Designing a minibinder against cytosolic acyl coenzyme A thioester hydrolase-like

Let's begin with an arginine. It sits on a target helix beside a run of hydrophobic residues, offering a long stem to pack against and a charged tip for polar bonds. Our target is the cytosolic acyl coenzyme A thioester hydrolase-like protein from Tetrapoda, and our binder has 81 residues.

Target sequence: MKLMDEVAGIVSARHCKTNIVTASVDAINFHRKIQKGSVLTVSGRLTFTSNKSMEVEVFVDVEPFVDDTQRRYRAVSAFFTFVSLSKEGKALPIPQVVLNSAEEKKRFEEGKGRYLQSKARRQTEMHSFTQK

Starting binder: NDEDLEDLIKEFKKELKKAKKAGNDKGFKVKVVDKKSGNPLEIQYAPPKNKPTPFSFTFLMTDGGIKAAKKALKIYKEIEQ

In silico complex, binder last:
Amino acid sequence: MKLMDEVAGIVSARHCKTNIVTASVDAINFHRKIQKGSVLTVSGRLTFTSNKSMEVEVFVDVEPFVDDTQRRYRAVSAFFTFVSLSKEGKALPIPQVVLNSAEEKKRFEEGKGRYLQSKARRQTEMHSFTQK
Amino acid sequence: NDEDLEDLIKEFKKELKKAKKAGNDKGFKVKVVDKKSGNPLEIQYAPPKNKPTPFSFTFLMTDGGIKAAKKALKIYKEIEQ
């Protein structure tokens, strides 16, 4: 998990050269166990941007060490959301992701769905917690 | 082996500096392998800016490999700045 956050943070920092913080981690899928001694590839790609946030899809892929009948497989996947902050802690606008293919556009629309659902949940929780 | 880890990290840093100095729009790949242990360290990325380019990082999942991986990512982030 920590290395996944590091890689996702690097993707976000390459896109936006400000202070970047992890806002949430969603849709974590543990598909298979990872054996000690395997070669791991942790990768990230930017999938969606709102005005002030970015979503990075992160994978952990495994090269099995000792079994020549097993091929490379995906062990973990997750979506990380990052926010750009000013020194005062205020969310800043970010550059928008550039979409060049139908596949990238589809991933963007899926990410937009996740974003809107998360935003709606936060709005509901915020209303519930404003009574002090 | 701490000395082998230091040598691996030193070589990785050298290759990252070379790749950054080349400064091209093509993606690049920096890979070093400790010949004695077989520990790989690899970063691959395409040019930044205006494109959602993937970033990947490859390492051996052992105690030594994870330690090397953490140091390598710290060095990468320092060099990027």

The binder's third strand pairs, backbone to backbone, with target residues Gly37 to Gly44. Its second helix meets target Glu6 and Ile10, while binder Tyr45 rests against that arginine, Arg14. All these interfaces are computer models, and the binding effects are predicted from them rather than measured. Each candidate is made from the best design so far, which we call the parent sequence.

Candidate 1. The Phe59Tyr variant is predicted to bind the target better. The edit adds a hydroxyl to a ring on the pairing strand. Tyrosine keeps the packing against target Leu3 and Leu40 and the backbone bond to Leu40, but loses touch with Val42. Elsewhere, binder Asn50 gains a backbone bond to target Val98. The local contacts don't explain the gain. We carry the edit forward.

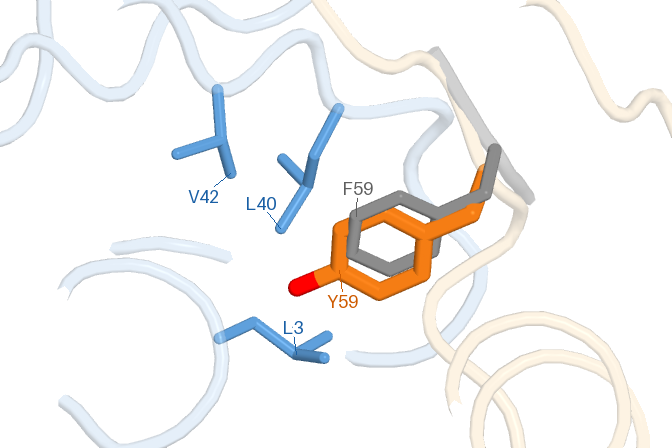
Phe59Tyr, with the old side chain gray, the new one orange, and target Leu3, Leu40 and Val42 blue. Here and below, any dashes link polar atoms that lie close in one sampled model; the discussion ignores those that don't recur across predictions.

Candidate 2. Against the target, the Lys51Arg + Met61Phe form is predicted to outperform the parent sequence. In the loop before the pairing strand, lysine only grazes the target, whereas arginine lies against target Asn100 and forms a salt bridge with Glu104. Phenylalanine keeps methionine's contacts and adds target Gln35, and binder Pro52 now meets target Leu46. Either the charge pair or the broader ring could be helping. Both edits stay.

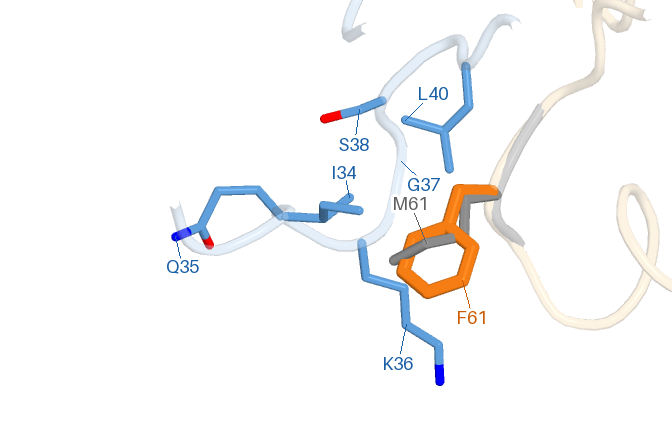
Met61Phe beside target Ile34, Gln35, Lys36 and Leu40.

Candidate 3. Predicted affinity after Phe57Met: reduced. Both residues make the same mid-strand backbone bond to target Val42. Around them, binder Phe61 loses target Gln35, while binder Tyr59 and Ala69 gain target Val42 and Leu3, respectively. Flexible methionine may cost more to hold in place, but these mixed changes give no clear cause. We keep the parent sequence.

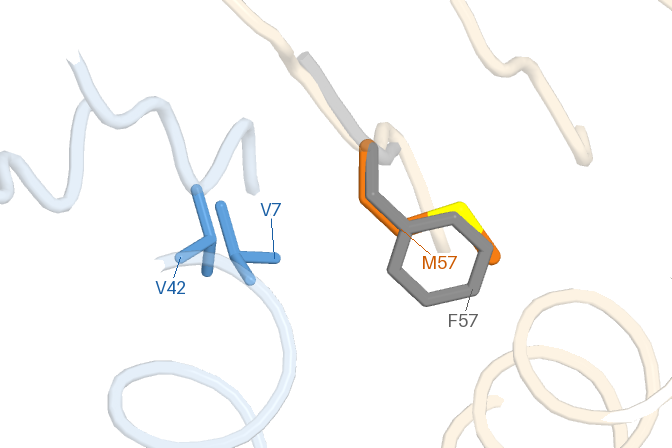
Phe57Met near target Val7 and Val42.

Candidate 4. The Pro54Thr + Phe57Leu + Tyr76Phe variant is expected to bind more tightly. On the strand, threonine packs against target Arg45, which proline hardly reaches, and leucine preserves the bond to Val42. On the second helix, phenylalanine stays against target Ile10 and adds a backbone hydrogen bond to Arg14. The binder's loop contacts shift too: Pro48, Asn50 and Thr53 engage target His15, Asn100 and Val11, respectively, while Arg51 loses its packing and salt bridge. We can't credit any one edit, and all three go forward.

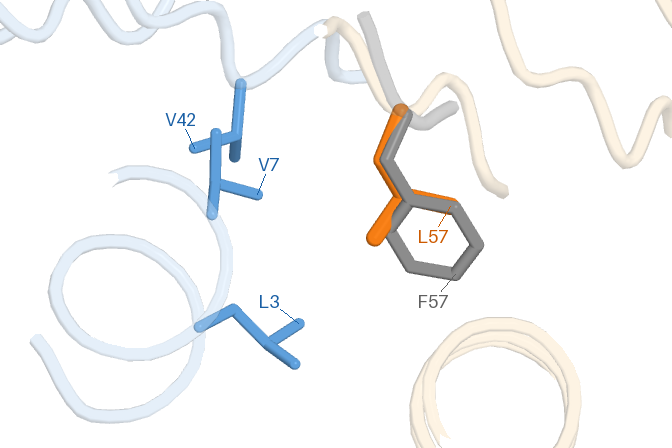
Phe57Leu with target Leu3, Val7 and Val42.

Candidate 5. The Ser56Gln + Phe61Glu + Glu80Asp form performs on a par with the parent sequence in the model. Glutamine adds target Thr41 to serine's contact with Ser43, and aspartate, on the second helix, gains a salt bridge to target Arg14. Glutamate gives up the ring's packing against target Ile34, Gln35 and Lys36 but keeps its backbone bonds. Gains and losses may cancel, or each may be small. None of these edits is kept.

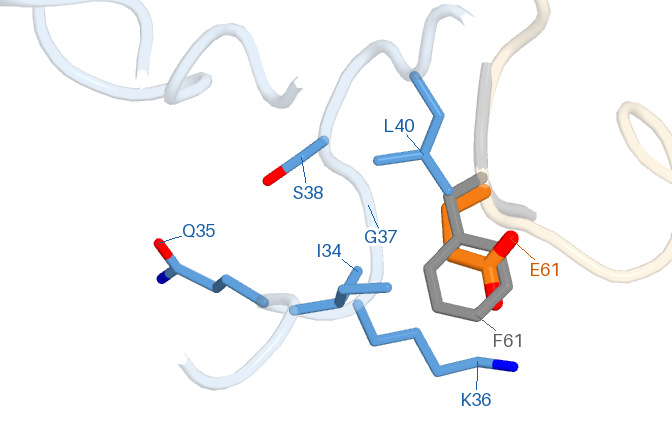
Phe61Glu beside target Ile34 through Ser38 and Leu40.

Candidate 6. Computed affinity after Leu60His + Tyr76Phe's replacement, Phe76Leu: greatly reduced. On the strand, histidine loses leucine's close contact with target Gly37. On the helix, the smaller leucine scarcely reaches target Ile10, and the backbone bond to Arg14 disappears. The loop's contacts with target His15 and Asn100 go too, although binder Glu80 gains a salt bridge to Arg14. Lost packing at either edited site could be responsible. We discard both edits.

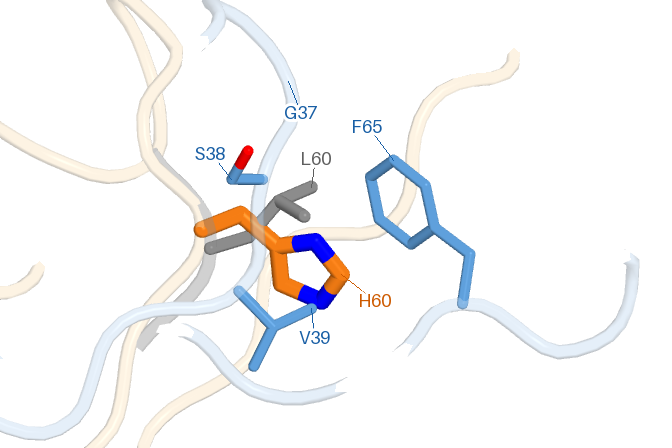
Leu60His with target Gly37, Ser38, Val39 and Phe65.

Candidate 7. The Leu57Asp + Phe61Ile variant is predicted to bind far worse. The model can't place this binder reliably, so we have no new contacts to read. Aspartate would bring a charge close to hydrophobic target Val7 and Val42, a plausible penalty, but we can't exclude a cost from replacing the ring at 61 with branched isoleucine. The parent sequence stands.

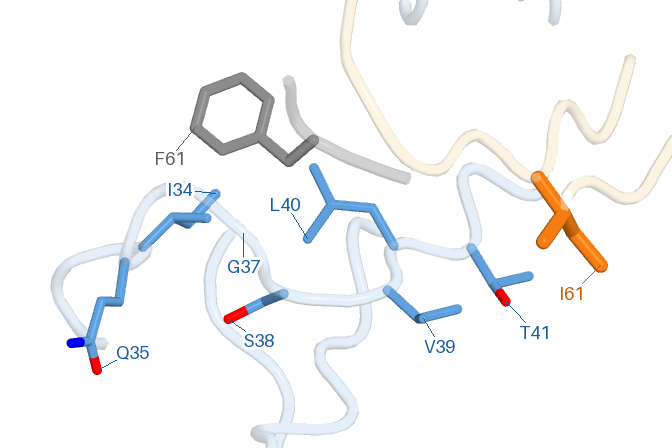
Phe61Ile laid onto the parent sequence's pose, near target Ile34, Gln35 and Gly37 through Thr41.

Candidate 8. Against the target, the Leu57Ile form is computed to do about as well as the parent sequence. Moving the side chain's branch preserves its size, its hydrophobic character and the backbone bond to target Val42. Either shape seems acceptable here, and we keep leucine.

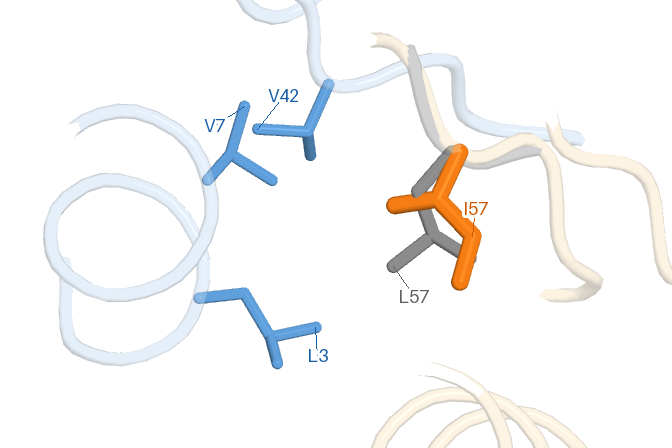
Leu57Ile near target Leu3, Val7 and Val42.

Candidate 9. Predicted affinity after Phe61Asp: essentially unchanged. Packing against target Ile34, Gln35 and Lys36 disappears, while the Leu40 contact and the backbone bonds to Gly37 and Ser38 survive. With no other edit to compensate, this suggests that the ring is dispensable and that this end of the strand relies on its backbone. Phenylalanine remains in the parent sequence.

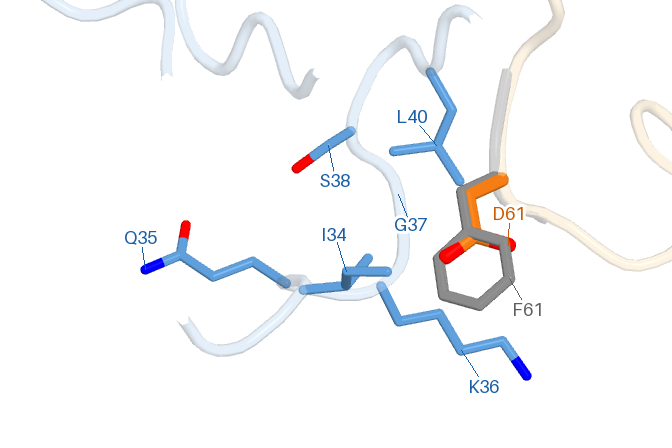
Phe61Asp with target Ile34 through Ser38 and Leu40.

Candidate 10. The Ser56Thr + Leu73Ile variant is expected to bind about equally well. Threonine meets target Ser43 just as serine does. On the second helix, isoleucine keeps target Glu6 and adds Ile10, while binder Leu57 picks up target Val7. Notice that extra contacts need not bring a predicted gain. We leave both edits behind.

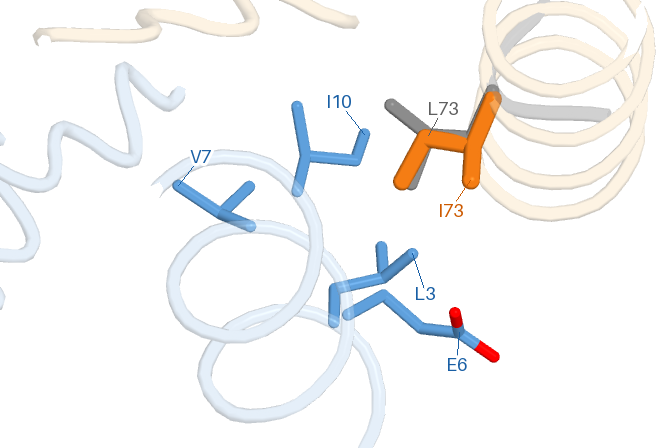
Leu73Ile beside target Leu3, Glu6, Val7 and Ile10.

Candidate 11. The Asn50Asp + Pro52Arg + Phe55His form performs far worse than the parent sequence in the model. Aspartate loses the loop's bond to target Asn100. Arginine gains target Val98 and a salt bridge to Glu104, but gives up proline's packing against Leu46 and Val97. Histidine keeps phenylalanine's strand contacts, yet puts a more polar ring against target Val7 and Ile10. Binder Pro48 also loses target His15, and binder Phe76 its bond to Arg14. A looser loop or buried polarity could explain the drop. We keep none of this.

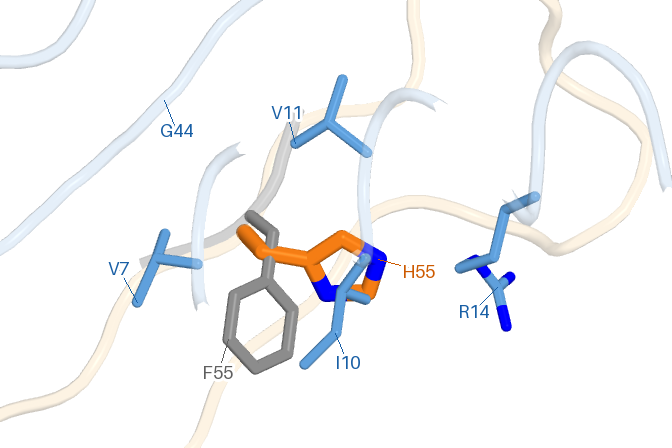
Phe55His with target Val7, Ile10, Val11, Arg14 and Gly44.

Candidate 12. Modelled affinity after Thr62Gly: about the same. In the loop beyond the pairing strand, threonine only brushes target Lys36 and Gly37, and glycine makes no lasting contact. There is apparently little here to lose. The parent sequence stays.

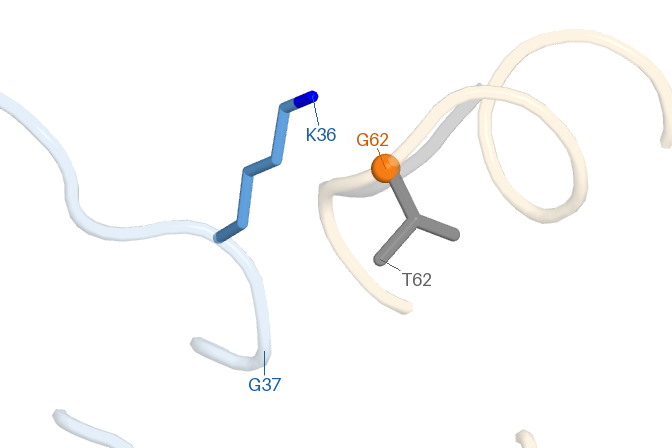
Thr62Gly near target Lys36 and Gly37.

Candidate 13. The Asn50Gln variant is predicted to bind much like the parent sequence. Glutamine lengthens this loop side chain by one carbon, and the backbone hydrogen bond to target Asn100 persists. That may be why the length matters so little. We retain asparagine.

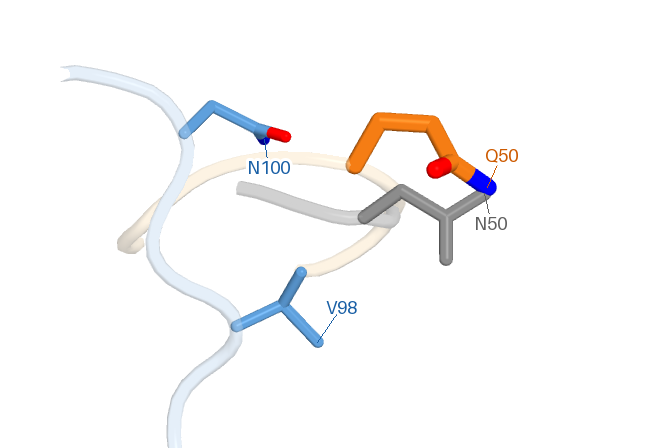
Asn50Gln beside target Val98 and Asn100.

Candidate 14. Against the target, the Lys77Arg form is computed to be roughly level with the parent sequence. From the second helix, both residues form a salt bridge with target Glu6 and lie against Ile10. Binder Leu73 also reaches Ile10. Either long, positive side chain seems to serve, and lysine stays.

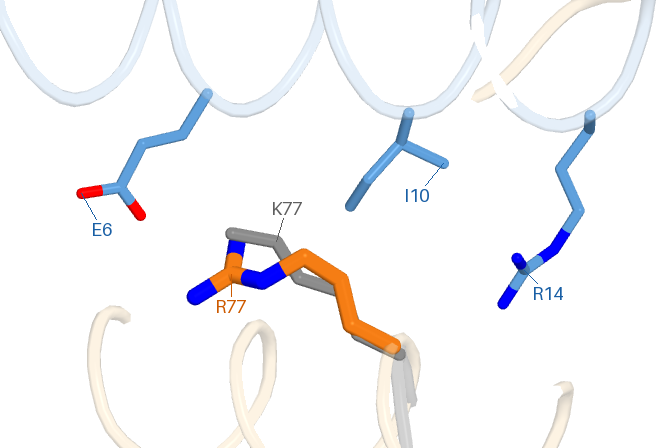
Lys77Arg with target Glu6, Ile10 and Arg14.

Candidate 15. Expected affinity after Thr53Gly: effectively unchanged. Removing this side chain, just before the strand, gives up packing against target Val11 but leaves the backbone bond to Leu46. Again, the backbone may be doing the useful work. We don't adopt the edit.

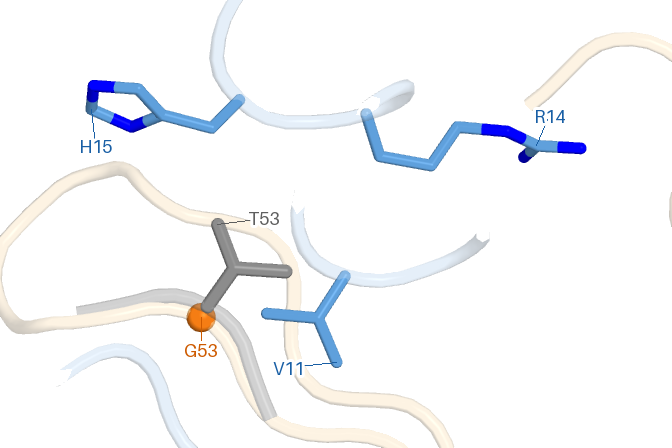
Thr53Gly near target Val11, Arg14 and His15.

Candidate 16. The Pro52Lys + Tyr59Phe + Glu80Asp variant is predicted to bind much more weakly. Lysine trades proline's packing against target Leu46 and Val97 for a salt bridge to Glu104. Phenylalanine keeps tyrosine's contacts but reverses an earlier gain. Target Arg14 acquires a salt bridge from the aspartate and a hydrogen bond from binder Tyr45, but loses its bond to Phe76, and the loop releases target His15 and Asn100. The echo of candidate 11 points toward proline's loss, though neither candidate isolates it. We discard these edits.

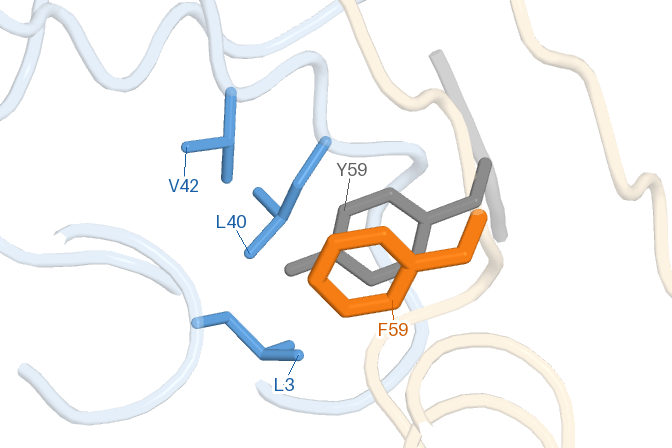
Tyr59Phe beside target Leu3, Leu40 and Val42.

Our best design is therefore candidate 4, predicted to bind far better than the start, with a confidently modelled interface. It carries Lys51Arg + Pro54Thr + Phe57Leu + Phe59Tyr + Met61Phe + Tyr76Phe.

Final binder: NDEDLEDLIKEFKKELKKAKKAGNDKGFKVKVVDKKSGNPLEIQYAPPKNRPTTFSLTYLFTDGGIKAAKKALKIFKEIEQ

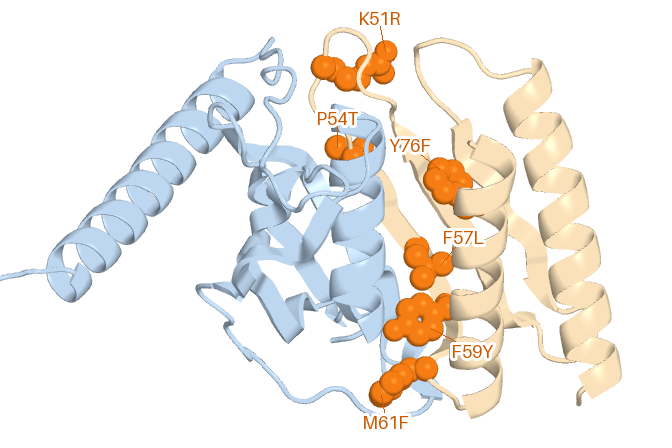
The whole final complex, with the target pale blue, the binder pale orange, and side chains that differ from the start as orange spheres.

So what does this target want? The predictions favor a binder strand paired through the backbone at positions 55, 57, 59 and 61. Along it, they favor phenylalanine at 55, leucine or isoleucine at 57, and tyrosine at 59, the only gain traced to a single edit. The side chains at 53, 61 and 62 appear more forgiving.

Around that strand, the favored binder has Pro52 against target Leu46 and Val97, an aromatic ring at 76 against target Ile10 and close to Arg14, and lysine or arginine at 77 facing target Glu6.

The predictions argue against methionine at 57. With less certainty, because these edits come in combinations, they also discourage aspartate at 50 or 57, histidine at 55 or 60, isoleucine at 61, leucine at 76, and giving up the packed proline at 52 for a salt bridge.